# Mutations in a minibinder against a rubrerythrin domain protein

The target was a rubrerythrin diiron-binding domain-containing protein from Dehalococcoides.

Target sequence: MSEELKELIEAAIYKEVASQSLYQFAMQKTNDTSVIQLLETLIQNEEGHLKILKDLLVKGKFKPKAVTPRLQTLKLDTYIKGGTQLEGSGLQDILLYAIKEEQSAAEFYSHLMSTFISQEAKDMCRFLAAEELEHKLKLELIYDDLFFIEN

Starting binder: MVERFKELMRESIRKVAKPEGLSEEFLKAVNELSEEVAKSETLSKISKRFMQYFLGKLRDLYDLVKRVQ

Here is the predicted structure of the unmutated complex.
């Protein structure tokens, strides 16, 4: 495994673990069992990704999955700049932060693609960016359900 | 400095959801390490990018925890 690919996989592991902490923090700021269950689902997905990433470190190879590059998000991070008009600012702030974190992570991995020489590392960056946008969309759906479902 | 980075990441995970949250000493350590990473001549370009990116996120996480407590 190239040093570039190893560093990427390790960074992705740190990000998945950090995301779990953020979701657990969000769960503590709400009593809504539906929101708690959705956040628990996100944590389970992150745990699955951790197993895949750790296995990749052992095998030393990355085989690109079929990427779904047409994944679109609600882009709430581009529209929500001012203060919130909604109650529950603690949970709302945490969810907005998490949405912005996923967007930043996707942009970070996309930027790193131009830096790497090996095609394996570039393919991994593309995969990781897509995974972060999928996480972003799931968080945006929770945010939208709680704070913007009533137009 | 890699080991200090890993310890800050582990600390954020352990403490972010606790009532006391993340301390001012944590933020000070994040900032000090960010300066050392920027000046390092032994870290690879990629490692610097990873560390600066995540140290920035630890700063943002500290601010978030402080704001909602």
């Amino acid at each position: 495994m190239s040093e570039e690919l190893k560093e990427l996989i390790e960074a992705a592991i740190y990000k998945e673990v950090a995301s779990q902490s953020l979701y657990q923090f969000a769960m503590q700021k709400t009593n809504d069992t539906s929101v708690i269950q959705l956040l628990e689902t996100l944590i389970q997905n992150e745990e699955g990704h951790l197993k895949i990433l750790k296995d990749l470190l052992v095998k030393g190879k990355f085989k690109p999955k079929a990427v779904t590059p047409r994944l679109q998000t609600l882009k709430l991070d581009t529209y929500i700049k001012g203060g919130t008009q909604l109650e529950g600012s603690g949970l709302q702030d945490i969810l907005l932060y998490a949405i912005k974190e996923e967007q930043s992570a996707a942009e970070f991995y996309s930027h790193l693609m131009s830096t790497f020489i090996s095609q394996e590392a570039k393919d991994m960056c593309r995969f990781l960016a897509a995974e972060e946008l999928e996480h972003k969309l799931k968080l945006e759906l929770i945010y939208d359900d709680l704070f913007f479902i009533e137009n | 400095m890699v080991e200090r980075f890993k310890e800050l990441m582990r600390e954020s995970i352990r403490k972010v959801a606790k009532p006391e949250g993340l301390s001012e000493e944590f933020l000070k350590a994040v900032n000090e390490l960010s300066e050392e990473v920027a000046k390092s001549e032994t870290l690879s370009k990629i490692s610097k990018r990873f560390m600066q990116y995540f140290l920035g996120k630890l700063r943002d996480l500290y601010d978030l925890v402080k704001r909602v407590q």

All structures and binding effects described here were computed, not measured.

## K57M/D60I/R67Y

For the K57M/D60I/R67Y mutant, predicted binding was weaker than that of the template, the best design so far (here, the start). On binder helix 3, Lys57 had formed a salt bridge with target Glu101 and a hydrogen bond to Ser104. Binder Asp60 had sat near that like-charged glutamate, and Arg67 had grazed target Asp93. The mutant could not be placed reliably, so losing the lysine's bonds was only a possible cause.

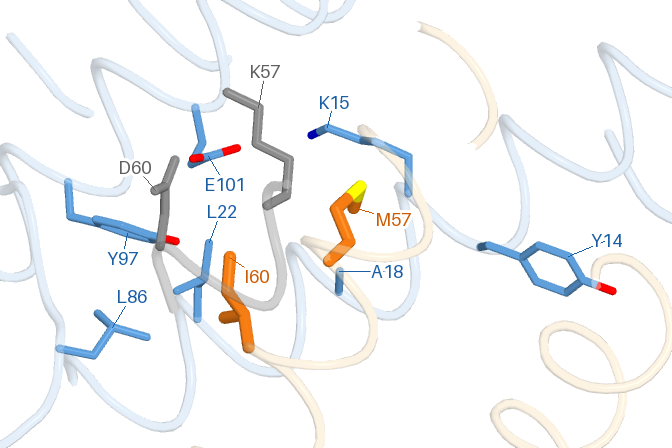
K57M and D60I, with old side chains gray, new ones orange and target residues, including Tyr97 and Glu101, blue. Only one of the repeated predictions is pictured each time, with dashes for its possible hydrogen bonds; the discussion ignores those that don't recur across predictions.

## F50I

The F50I mutant was expected to bind far more tightly than the template. On helix 3, Phe50 had lain against target Glu7, Leu8, Ala11, Phe108 and Leu112, whereas isoleucine kept only Glu7 and Phe108. Elsewhere, binder Tyr53 gained a hydrogen bond to target Ser104, and binder Val68 a backbone hydrogen bond to target Lys29. A smaller side chain may have let the helix settle better despite touching less itself. This mutant became the template.

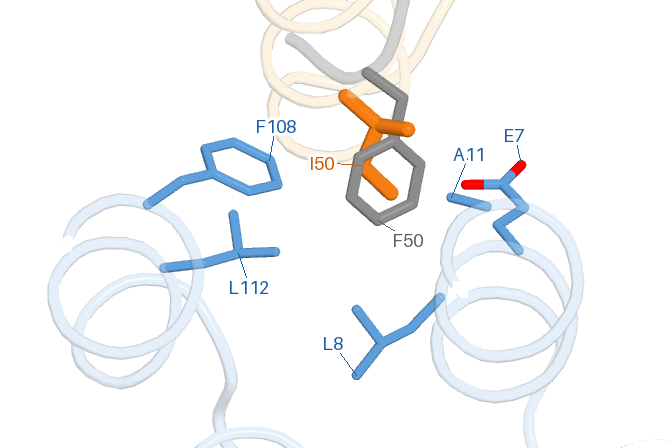
F50I beside target Glu7, Leu8, Ala11, Phe108 and Leu112.

## D60E

Carrying D60E, the binder formed a predicted interaction that roughly matched the template's. This helix 3 residue lost its packing against target Tyr97 and stayed close to Glu101. Lengthening the side chain presumably left any repulsion unresolved, and Asp60 was retained.

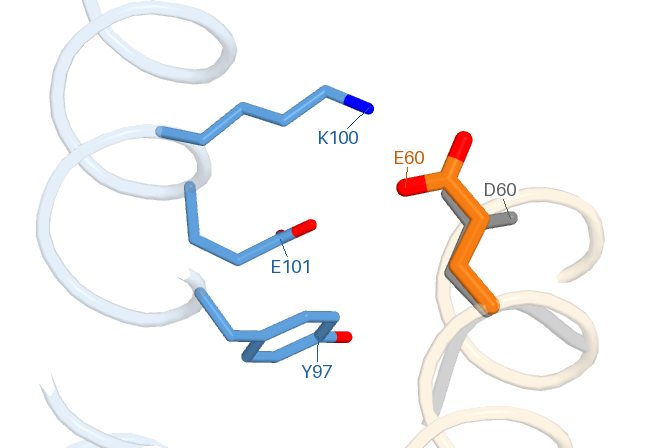
D60E near target Tyr97, Lys100 and Glu101.

## K6W/I50N/K57S

K6W/I50N/K57S rendered the binder far less potent in predicted binding. In the template, Lys6 on helix 1 had rested against target Tyr14, binder Ile50 against target Glu7 and Phe108, and binder Lys57 had paired with target Glu101. No dependable arrangement emerged for the mutant. A polar asparagine in a largely greasy site and a lost salt bridge were plausible costs, but could not be separated.

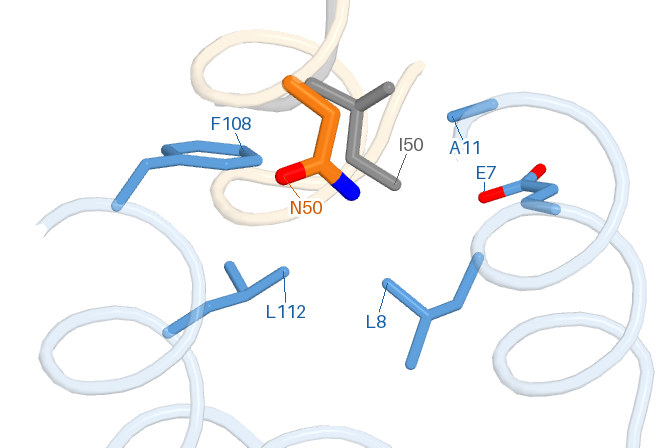
I50N laid onto the template's pose, with target Glu7, Ala11 and Phe108.

## I50L

With I50L in place, the modelled binder appeared to underperform the template by a wide margin. Ile50 had contacted target Glu7 and Phe108, while the leucine mutant's placement was uncertain. These side chains are isomers, so the result pointed to shape. Isoleucine branches at the beta carbon, and both leucine and phenylalanine branch farther out, which may have suited this site less well.

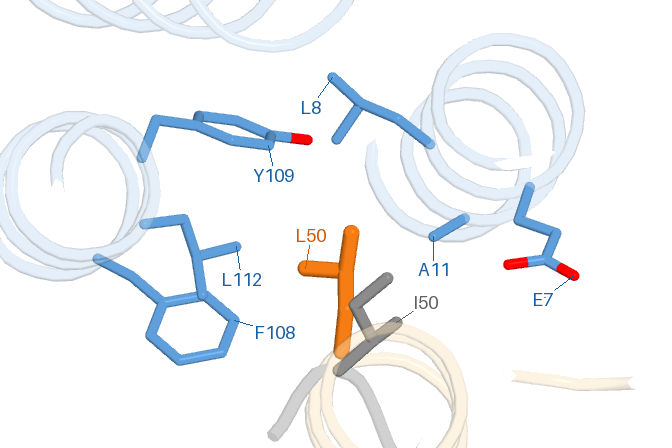
I50L among target Glu7, Leu8, Ala11, Phe108, Tyr109 and Leu112.

## V16I/A17N/Y53K

For V16I/A17N/Y53K, binding was expected to be far weaker than the template's. On helix 1, Val16 had touched target Ser21 and Phe25, while Ala17 had met target Phe25 and made a backbone hydrogen bond with Gln28. On helix 3, Tyr53 had lain against target Phe108 and hydrogen-bonded to Ser104 and the Ala105 backbone. Lysine would probably mimic that ring and hydroxyl poorly, though no trustworthy structure was available to show it.

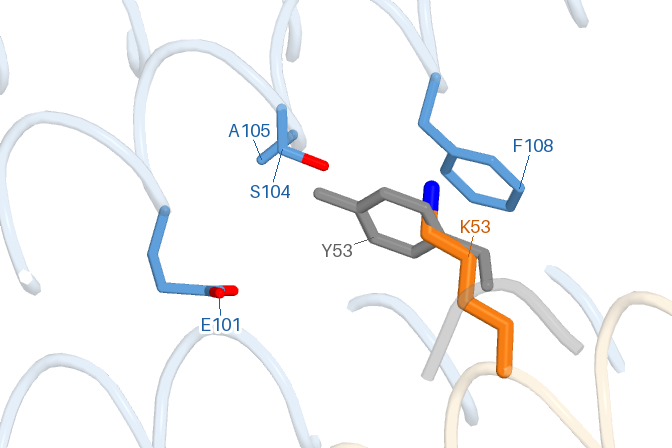
Y53K with target Glu101, Ser104, Ala105 and Phe108.

## S47Y/R49I/Q69M

Compared with the template, S47Y/R49I/Q69M was predicted to bind much more weakly. On helix 3, Ser47 had hydrogen-bonded to target Glu7 and Arg49 had leaned on target Leu112; the binder's terminal Gln69 had brushed target Phe25. The new contacts could not be established. Crowding from a tyrosine in a serine's space was one possible explanation.

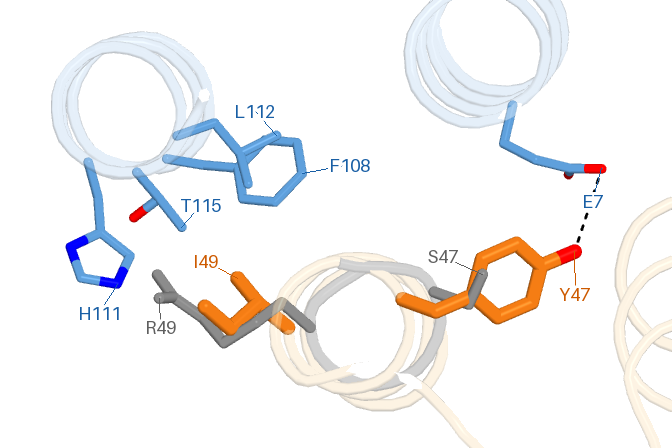
S47Y and R49I near target Glu7, Leu112 and Thr115.

## R10M/A17T/Y53R

Carrying R10M/A17T/Y53R, the binder formed a far weaker computed interaction than the template did. Arg10 on helix 1 had hydrogen-bonded to target Tyr14, a role for which methionine is ill suited. The mutant's binding geometry remained unresolved. Replacing binder Ala17 and Tyr53 again accompanied a large loss, suggesting that at least one mattered, although neither was changed alone.

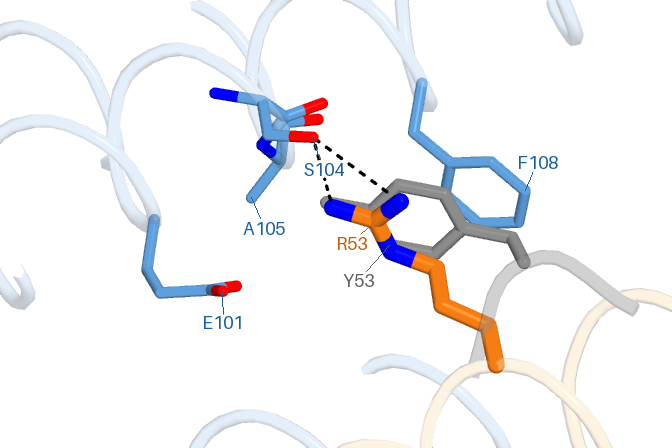
Y53R with target Glu101, Ser104, Ala105 and Phe108.

## I13P/I46T/K57N

I13P/I46T/K57N lowered the binder's predicted potency. The binder also sat differently. On helix 1, residue 13 traded target Val17, Ala18 and Ser21 for Glu16; on helix 3, residue 46 traded target Glu4, Thr115 and Phe116 for Leu112. Binder Asn57 hydrogen-bonded to target Tyr97 and Glu101 but offered no salt bridge. Proline lacks the backbone NH that helices rely on and may have contributed to the shift.

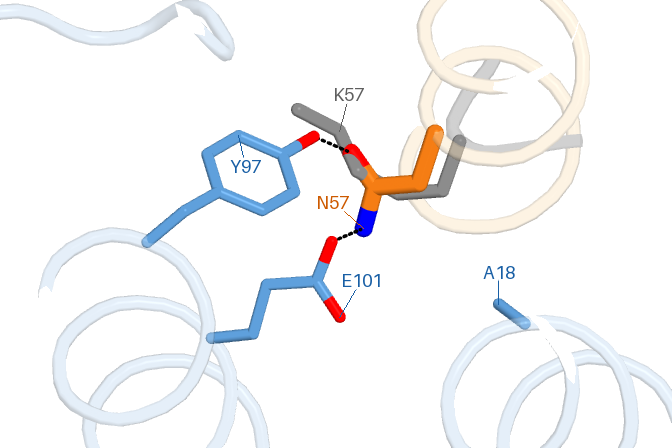
K57N with target Ala18, Tyr97 and Glu101, the old binder laid onto the new pose.

## V65I

With V65I in place, the binder appeared to match the template in predicted binding. Either side chain on helix 3 rested against target Phe25. Binder Lys6 gained a salt bridge to target Glu10 and Ile50 reached target Leu112, while binder Asp60 lost target Tyr97. These shifts brought no clear benefit, and Val65 stayed.

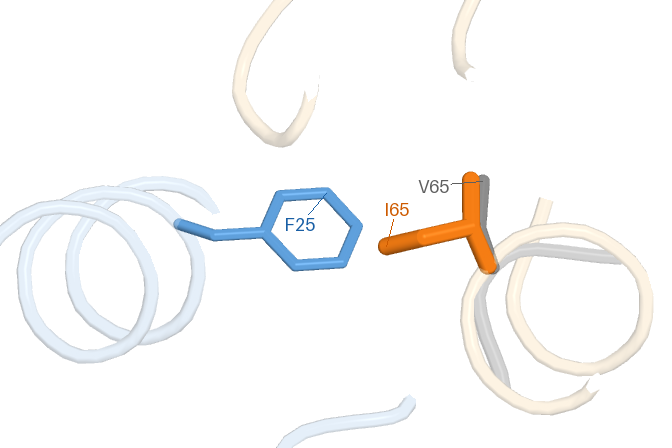
V65I beside target Phe25.

## I13D/P19G/Q69N

For I13D/P19G/Q69N, expected binding was stronger than the template's. Binder Asp13 lost target Ala18 but kept the Val17 contact and the backbone hydrogen bond with Ser21. In the binder's loop, Gly19 lightly touched target Phe25 and Gln28, where proline had made no lasting contact. The terminal Asn69 hydrogen-bonded to target Lys29, whereas glutamine had only skimmed Phe25.

Helix 1 also adjusted: Phe5 replaced Lys6 against target Tyr14, and Ala17 moved from target Phe25 to Ser21 and Gln24. Binder Leu61 lost a backbone hydrogen bond with target Tyr97. The new terminal bond or a more flexible loop might have helped, but no mutation could be credited alone. All three entered the template.

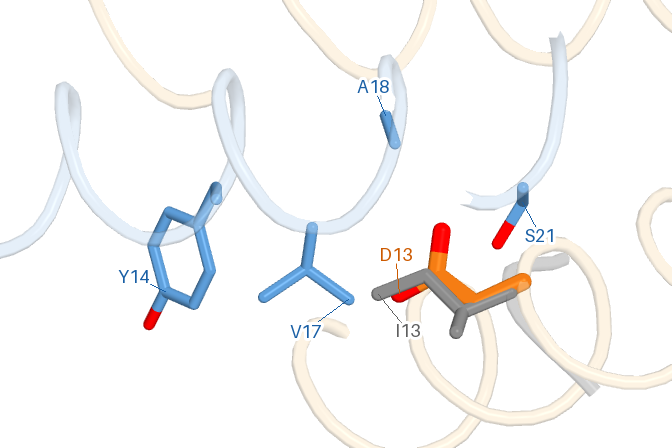
I13D with target Tyr14, Val17, Ala18 and Ser21.

## K6I/K45H/N69Y

The K6I/K45H/N69Y mutant was expected to bind far more weakly than the new template. Binder Lys6 had only grazed target Tyr14, Lys45 on helix 3 had lacked a consistent partner, and Asn69 had bonded to target Lys29. The mutant could not be positioned with certainty. Losing that bond may have contributed, but the old contacts hardly explained so large a drop.

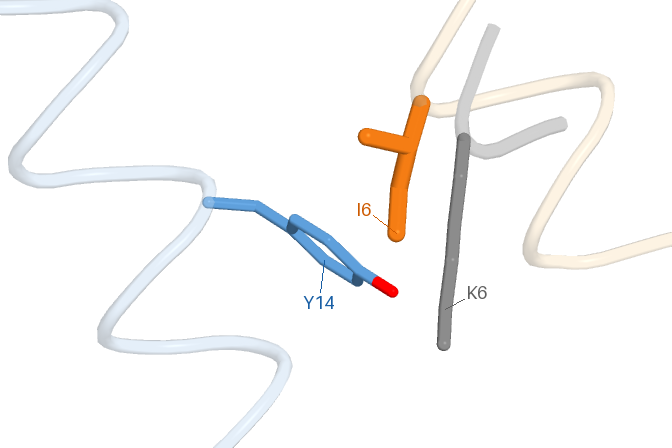
K6I laid onto the template's pose, beside target Tyr14.

## K57H

Carrying K57H, the binder formed a modelled interaction about as strong as the template's. Histidine gave up the salt bridge with target Glu101 and the bond to Ser104, but still touched Glu101 and both contacted and hydrogen-bonded to Tyr97. Binder Ser47 lost its backbone bond with target Glu7, and binder Tyr53 its bond to target Ser104. The ring's contacts may have compensated, suggesting that the salt bridge was replaceable. Lys57 was kept.

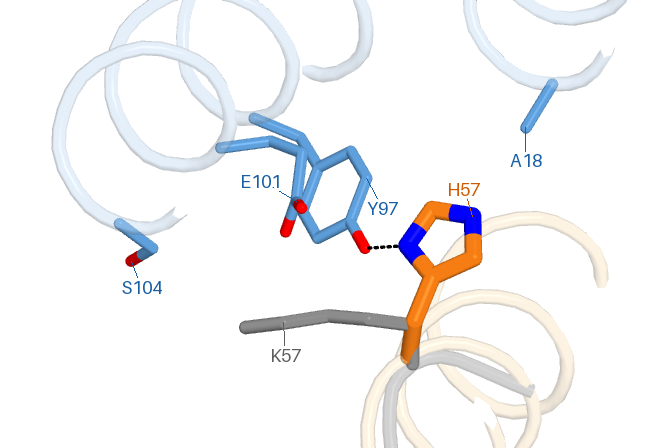
K57H with target Ala18, Tyr97, Glu101 and Ser104.

## L61V

L61V left the binder's predicted potency essentially unchanged. On helix 3, leucine's packing against target Tyr97 gave way to a backbone hydrogen bond with the same residue. The position seemed to tolerate a smaller hydrophobic side chain, and the template retained Leu61.

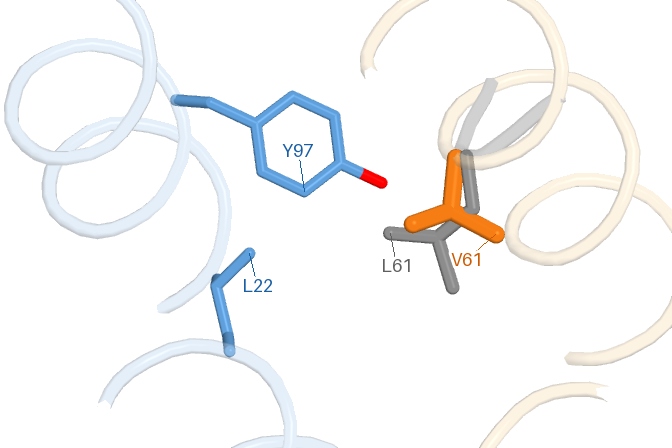
L61V near target Leu22 and Tyr97.

## L64Y

With L64Y in place, the binder was predicted to underperform the template. Leu64 on helix 3 had nestled against target Asp93 and Tyr97. Tyrosine kept both, added Ile94 and hydrogen-bonded to the Asp93 and Ile94 backbones. However, binder Met9 lost target Tyr14, while Ile46's packing and Ser47's backbone bond with target Glu7 disappeared. Accommodating the ring may have levered distant parts of the binder away, and the mutation was dropped.

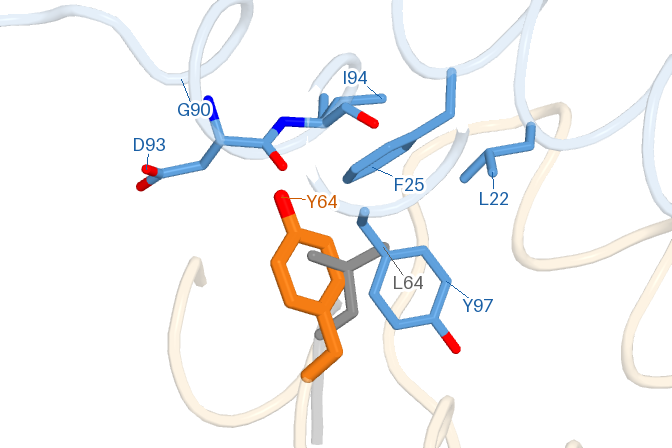
L64Y with target Gly90, Asp93, Ile94 and Tyr97.

## R49Y

For R49Y, expected binding was on par with the template's. Tyrosine kept target Leu112 and exchanged arginine's hydrogen bond to Thr115 for packing against Phe108 and His111. Binder Ile50 and Phe54 gained target Leu112 and Phe108, respectively, but binder Ile46 lost target Glu7 and Thr115. Gains and losses apparently balanced, so Arg49 remained.

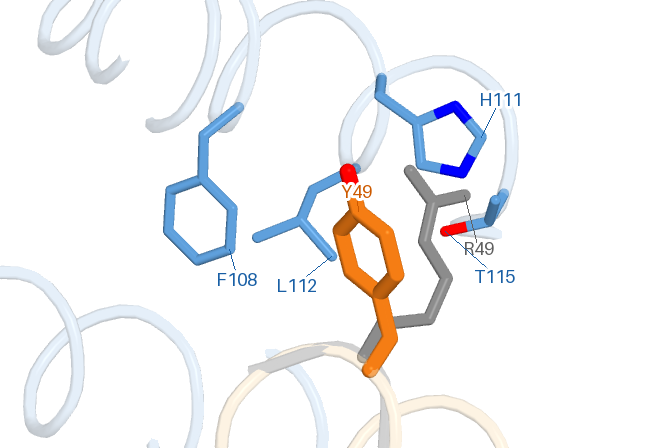
R49Y with target Phe108, His111, Leu112 and Thr115.

## I13D/P19G/F50I/Q69N and what the target wants

The best design overall combined F50I with I13D/P19G/Q69N. It was predicted to bind far better than the start, with a confidently modelled interface.

Final binder: MVERFKELMRESDRKVAKGEGLSEEFLKAVNELSEEVAKSETLSKISKRIMQYFLGKLRDLYDLVKRVN

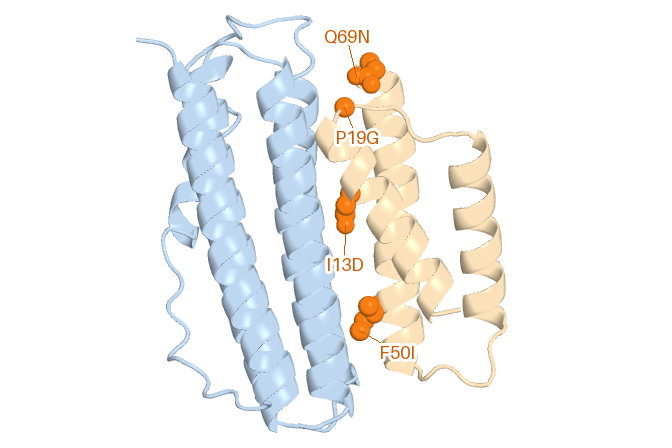
The final complex, with the target pale blue, the binder pale orange and side chains differing from the start as orange spheres.

The predictions favored an interface built on two binder helices. On helix 1, hydrophobic Phe5 and Met9 covered target Tyr14, while Asp13 and the small Val16 and Ala17 followed the target helix from Val17 to Gln28. On helix 3, the clearest preference was isoleucine at 50, against target Glu7, Ala11 and Phe108. Around it, the favored binder kept hydrophobic Ile46 and Phe54 and hydrogen-bonding Ser47 and Tyr53, none tested alone. Farther along, it kept Leu64 against target Asp93 and Tyr97, with Val68 and polar Asn69 meeting target Lys29.

The predictions allowed latitude at other binder positions: arginine or tyrosine at 49, lysine or histidine at 57, either acid at 60, leucine or valine at 61, and valine or isoleucine at 65. They disfavored phenylalanine or leucine at 50 and tyrosine at 64. On the weaker evidence of combined mutations, they also argued against proline at 13, asparagine at 50 and a basic side chain at 53.